Student: The target is a SET domain-containing protein-lysine N-methyltransferase from Spirochaetota.

Target sequence: MPMAINAGIFCMIEKRINKFGENGTFATKDIPKGTLLFSYSEWIEDEEFGWKVLTVEEAESLPDSEKDIFMKYGYDVDFGLVTGPTSDQYVINHSNFMNHSCDPNMWYDQDDNIVAKRDIRAGEELTIDYANFIVNFDQTFECGCGSVNCRKFIRKDDWKLLINEYQMNFPKFIQKEIKKLYVKIPV

Starting minibinder: MEFRTEPMTPEAREAALAAARERRPEETRELTPEGLETLAEIFYRYQGSEEALDLALEAMREFANQ

Backbone model:
Amino acid sequence: MPMAINAGIFCMIEKRINKFGENGTFATKDIPKGTLLFSYSEWIEDEEFGWKVLTVEEAESLPDSEKDIFMKYGYDVDFGLVTGPTSDQYVINHSNFMNHSCDPNMWYDQDDNIVAKRDIRAGEELTIDYANFIVNFDQTFECGCGSVNCRKFIRKDDWKLLINEYQMNFPKFIQKEIKKLYVKIPV
Amino acid sequence: MEFRTEPMTPEAREAALAAARERRPEETRELTPEGLETLAEIFYRYQGSEEALDLALEAMREFANQ
Repeated sequence: MPMAINAGIFCMIEKRINKFGENGTFATKDIPKGTLLFSYSEWIEDEEFGWKVLTVEEAESLPDSEKDIFMKYGYDVDFGLVTGPTSDQYVINHSNFMNHSCDPNMWYDQDDNIVAKRDIRAGEELTIDYANFIVNFDQTFECGCGSVNCRKFIRKDDWKLLINEYQMNFPKFIQKEIKKLYVKIPV
Repeated sequence: MEFRTEPMTPEAREAALAAARERRPEETRELTPEGLETLAEIFYRYQGSEEALDLALEAMREFANQ
């Protein structure tokens, strides 16, 4: 078995405590724009163990202790659908500790993969705009990212505000929703 | 480009819709009611930026043509 493949010879990220005292994911080396960071297939494999896909109503009906974990680490996979862990023991990947920025350094390619939005220097925290997977609930925290485009609060409809910048760089379920905004005349 | 953090009031919404239609009449006719609402909010939030308007319209059209 080649240990070099599994030894993280190409590991570009690590978990650390960020400047706000929260768990975050950080670059260990310079990462060029467009670099694959989290593949869609990796997301699916990880979430087969101890994660559930629930409707918004089902998630809101969870017992409080289970709901707290589910909502803390969960994210939306479609309008009306939420995925999340049933217990904190299933929160094991670096992608589970990605923090929000309104000026992030990660976003999506065309196939639901998360890629570097720009060149990322070693030591930078990896961030993503939560509007890409929080579409069913308003967030309660105030954003401290400090960007000139900071929205202060992240609301469930914020994905609409990204359309002009993101263009094609959305998750597929949002791409489908954007298509509905346009009247397509049959030719 | 400076971003407004406050959500649109109903009055600001109507003004943004009217301005977007006046500035891009052909393009706004191609949007559903929800598409128009989305465009108006982008226009308002980006303080009437024509660049933001054009980029949003370009994106919506690109998705529809896939």

Tutor: All structures and binding effects here are computed predictions, untested by experiment.

Student: What does T38E do to the binder?

Tutor: Predicted binding is greatly reduced. T38, in the binder's third helix, rests against target K160 and L181, whereas the glutamate variant cannot be placed reliably on the target. A charge probably fits poorly beside that leucine, despite the nearby lysine.

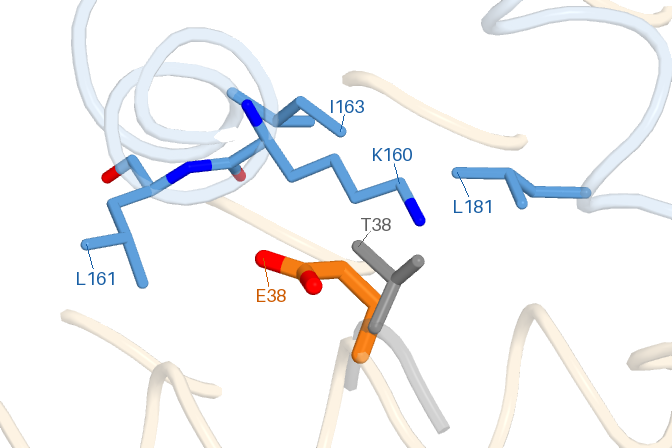
T38E is shown with the old side chain in gray, the new in orange, and target K160, L161, I163 and L181 in blue. The close-ups each come from a single predicted structure, whose polar contacts are dashed; only those that persist from model to model count as bonds in the text.

Student: What about L31F?

Tutor: Predicted binding is essentially unchanged, so leucine stays. Either side chain at this loop position touches target Y182, and the ring finds no additional partner.

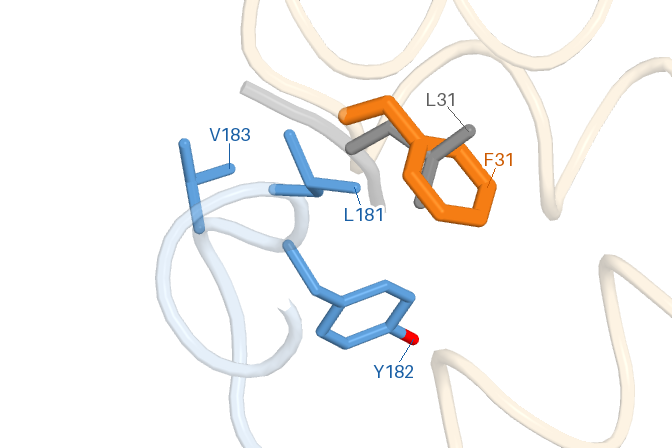
L31F appears beside target L181, Y182 and V183.

Student: And E30Y, next door?

Tutor: The modelled interface improves, and this variant becomes the template, the design that further mutations build on and are compared with. In helix 2, tyrosine gives up glutamate's hydrogen bond to target Y182 but still lies against that ring and keeps the backbone pairing with V183. It also reaches target K184 and P186, so broader packing may explain the gain.

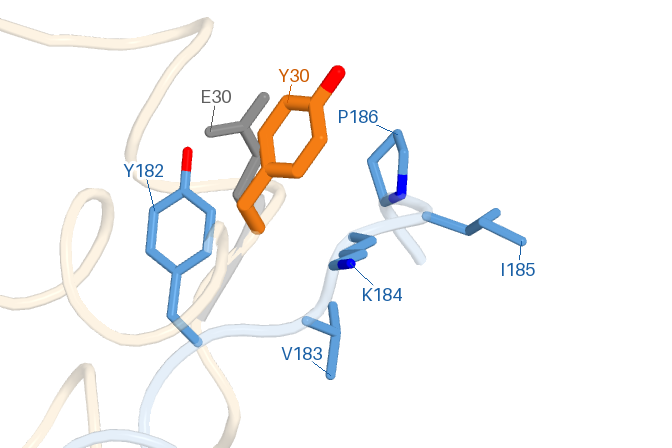
E30Y is drawn with target Y182 through P186.

Student: How does L31M fare on that template?

Tutor: Predicted affinity is lower. Methionine meets target Y182 as leucine does, so the contacts don't explain the drop. Its more flexible chain may cost more to hold in place.

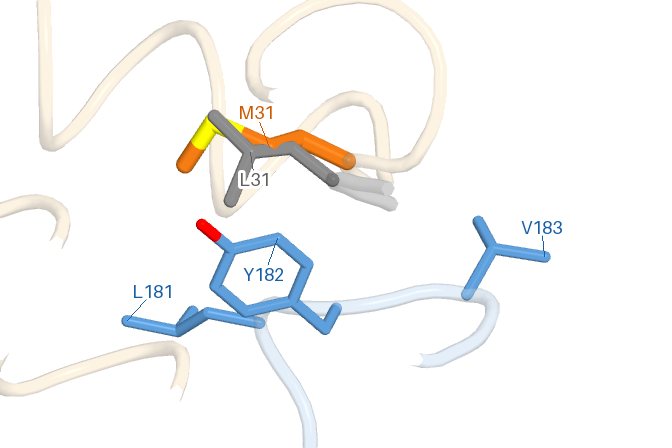
L31M is shown with target L181, Y182 and V183.

Student: What happens with F63L?

Tutor: Predicted binding is improved, and L63 joins the template. In helix 4, phenylalanine contacts target Q167, M168, Q175, I178 and K179. Leucine keeps only M168, Q175 and I178, while binder I42 gains target L161. A more compact hydrophobic group may let the helices settle better.

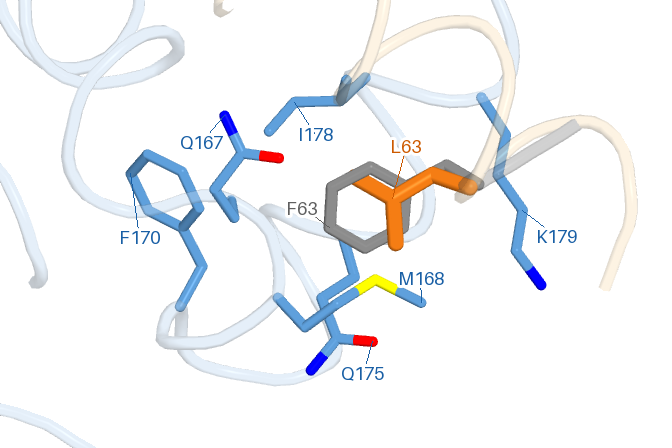
F63L sits among target Q167, M168, F170, Q175, I178 and K179.

Student: And R45L, in helix 3?

Tutor: The modelled interface deteriorates sharply. Both residues touch target L161, but binder F3 and I42 lose that leucine and binder T5 loses target R151, although binder A59 gains target I163. Arginine may help position the surrounding interface.

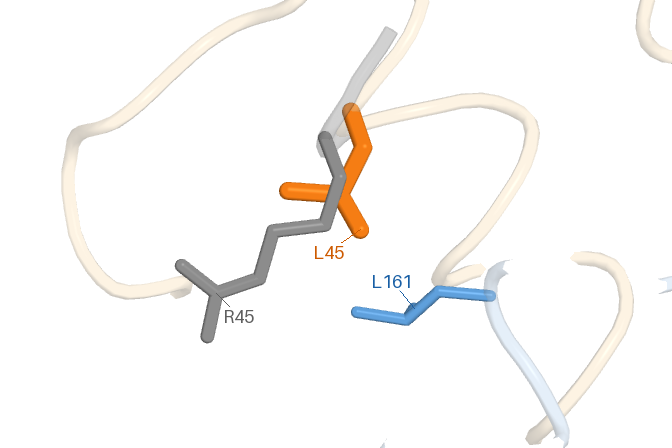
R45L is pictured beside target L161.

Student: What does A64Q do?

Tutor: Predicted affinity is much lower. Alanine in helix 4 nestles against target Y182. Glutamine keeps that contact and adds hydrogen bonds to the target backbone at K179 and Y182, yet binder T5 and I42 lose target R151 and L161, respectively. Accommodating the longer chain perhaps shifts the binder.

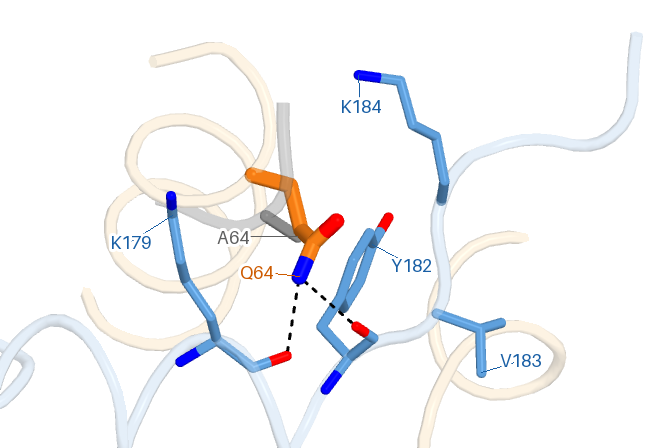
A64Q appears with target K179, Y182, V183 and K184.

Student: How about reversing a charge with E41K?

Tutor: Predicted binding is reduced. This helix 3 position trades packing against target L161 for a salt bridge with D157. Binder R45 gains contacts with target N149 and R151, while binder F3 and T5 lose R151. The new interactions apparently don't repay the lost packing.

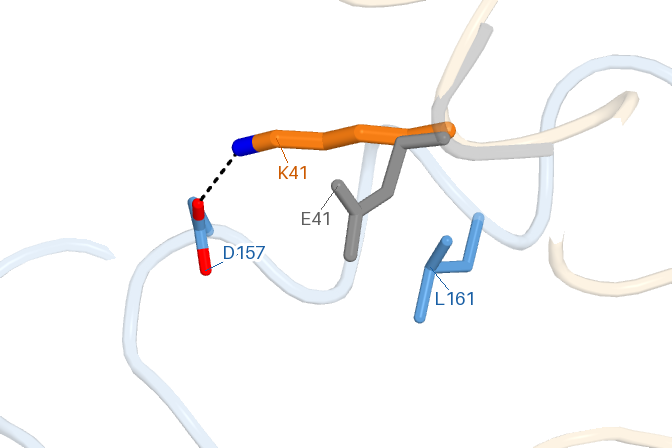
E41K is drawn with target D157 and L161.

Student: And A20V?

Tutor: Predicted affinity is about the same, so alanine remains. Neither residue at this helix 1 position consistently touches the target, and the packing shifts elsewhere seem to matter little.

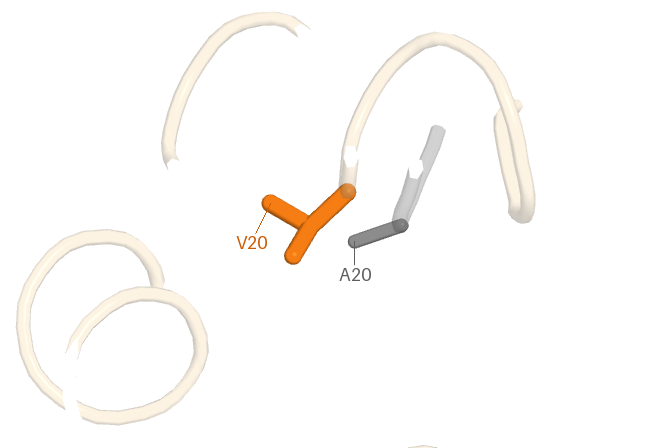
A20V is shown with no target residue close enough to draw.

Student: What about F3I, near the binder's N-terminus?

Tutor: Predicted binding holds level, and the template keeps F3. Isoleucine retains target N149 and R151 but loses the L161 contact and the backbone hydrogen bond to V148. A hydrogen bond gained between binder T32 and the backbone of target K180 might compensate.

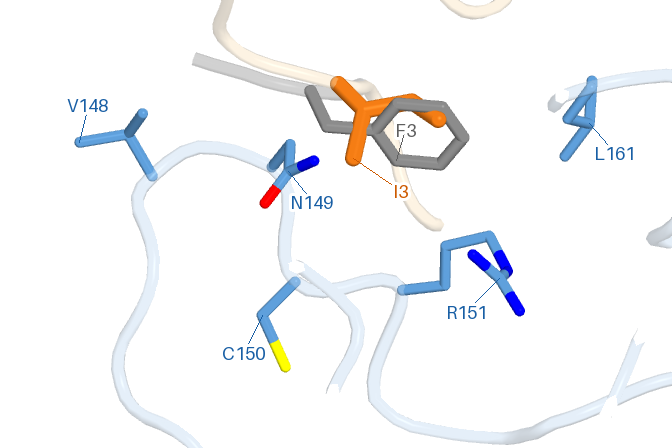
F3I appears with target V148, N149, C150, R151 and L161.

Student: What follows from M60R?

Tutor: Predicted binding is severely reduced. From helix 4, methionine fits against a hydrophobic patch formed by target I163, L181 and Y182. With arginine, no dependable bound arrangement emerges, plausibly because burying a charge there is costly.

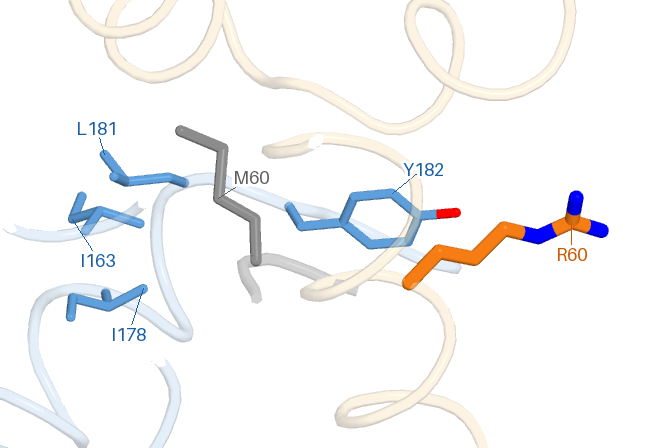
The M60R variant is laid onto the template's pose, beside target I163, I178, L181 and Y182.

Student: And A52M, earlier in that helix?

Tutor: The modelled interface deteriorates. Alanine sits against target N164, which methionine only grazes. Some backbone hydrogen bonds appear elsewhere, but binder E34 loses its salt bridge to target K160 and its contact with L181, suggesting that the bulk displaces the binder.

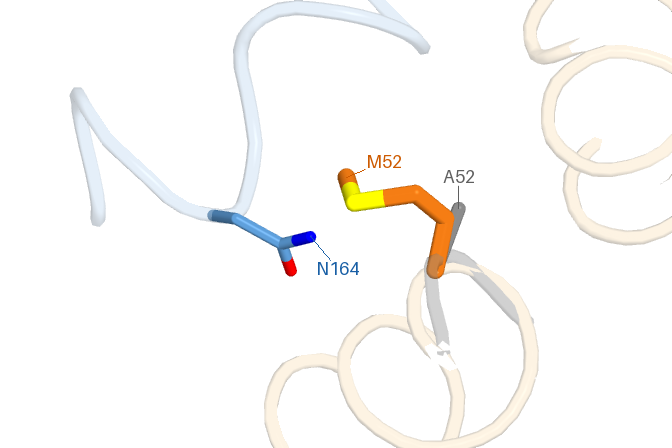
A52M is shown near target N164, with the old binder laid onto the new pose.

Student: How does A56M compare with the template?

Tutor: Its predicted affinity is far lower. This alanine also faces target N164, while methionine reaches I163 instead. Binder E34 again loses its salt bridge, and like charges approach each other: binder E41 with target D157, and binder R45 with target R155. Helix 4 probably needs a small residue here to sit close.

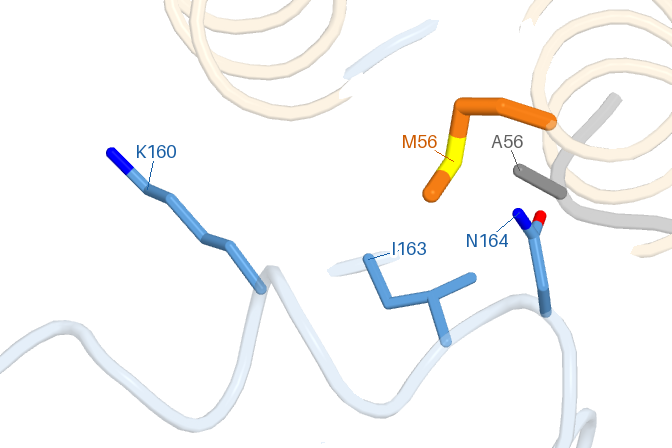
A56M is pictured with target K160, I163 and N164.

Student: What does L63A give?

Tutor: Predicted binding is reduced. Alanine still touches target M168 and I178 but swaps Q175 for K179, and binder E34 comes near the similarly charged target E177. Since leucine also outranks phenylalanine, an intermediate size seems to fill this site best.

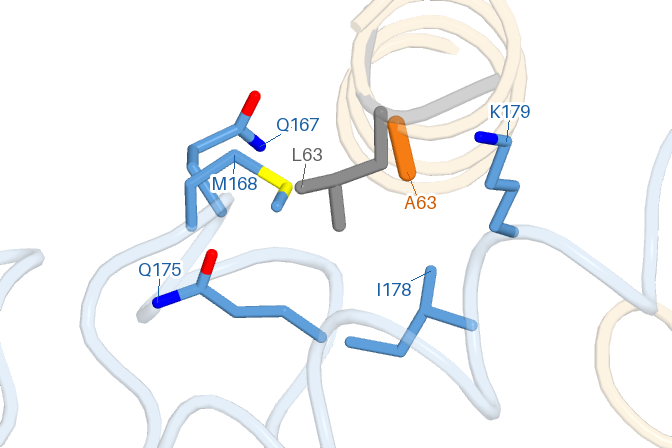
L63A sits among target Q167, M168, Q175, I178 and K179.

Student: And E34M, in helix 3?

Tutor: The modelled interface deteriorates greatly. Methionine preserves the contact with target L181 but loses both the packing and the salt bridge with K160. That charge pair likely helps anchor the helix.

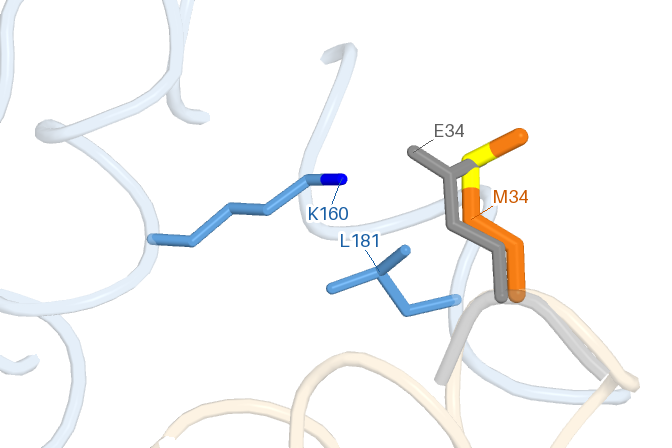
E34M is drawn beside target K160 and L181.

Student: What about M8Y?

Tutor: Predicted affinity is higher, so Y8 enters the template. Neither residue in this loop makes a lasting target contact, and binder I42 and A52 actually lose target L161 and N164, respectively. The contacts leave the gain unexplained.

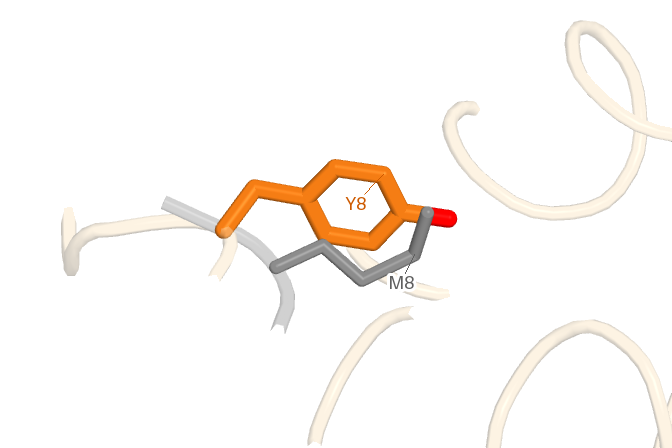
M8Y is shown with no target residue near enough to include.

Student: What happens with R29E?

Tutor: Predicted binding is effectively unchanged, and arginine stays. From helix 2 it only brushes target V187, and glutamate has no regular partner, so charge here seems unimportant.

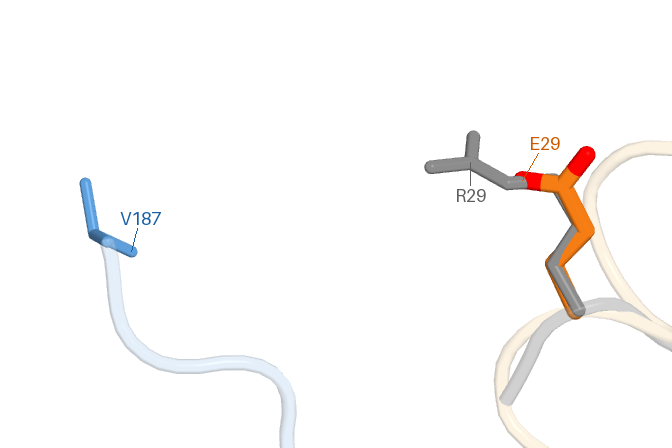
R29E appears with target V187.

Student: And T38I?

Tutor: Predicted affinity stays about level, so threonine is retained. Isoleucine lies against target K160 and L181 just as threonine does. Both are uncharged and beta-branched, unlike glutamate, which suggests those traits matter more than the hydroxyl.

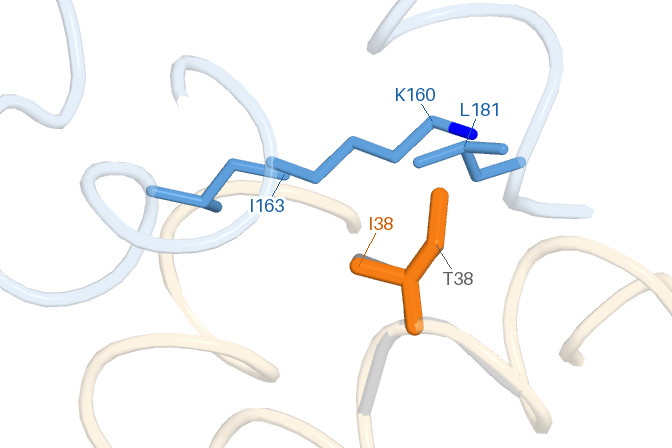
T38I is pictured with target K160, I163 and L181.

Student: Which variant ranks best overall?

Tutor: M8Y/E30Y/F63L, with predicted binding greatly improved over the start and a confidently modelled interface.

Its sequence: MEFRTEPYTPEAREAALAAARERRPEETRYLTPEGLETLAEIFYRYQGSEEALDLALEAMRELANQ

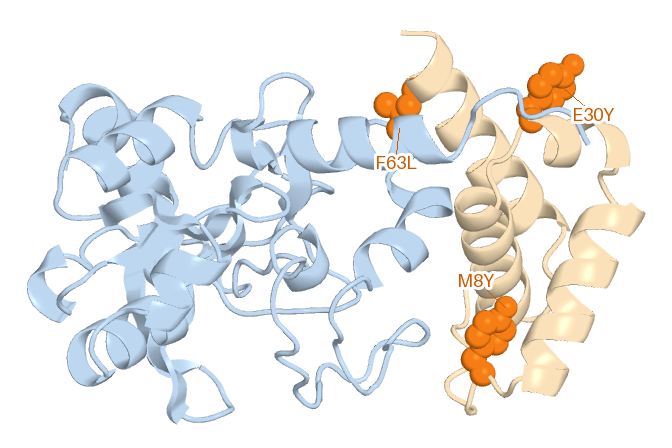
The whole complex shows the target in pale blue and the binder in pale orange, with the M8Y/E30Y/F63L side chains as orange spheres.

Student: So what does this target want from a binder?

Tutor: The predictions favor hydrophobic side chains of the right size on helix 4: M60 against target I163, L181 and Y182, and L63 against target M168, Q175 and I178. Alanine suits binder positions 52, 56 and 64, facing target N164 and Y182.

On helix 3, they favor E34 paired with target K160, threonine or isoleucine at 38, and keeping E41 and R45 near target L161. Tyrosine is preferred at binder position 30, where the best design retains the contact with target Y182 and the backbone pairing with V183, though not the contacts with K184 and P186. Binder Y8 is favored without touching the target steadily.

They argue against glutamate at binder position 38, arginine at 60, methionine at 31, and enlarging those helix 4 alanines. An added hydrogen bond or salt bridge is no assurance of higher predicted affinity when the surrounding packing is lost.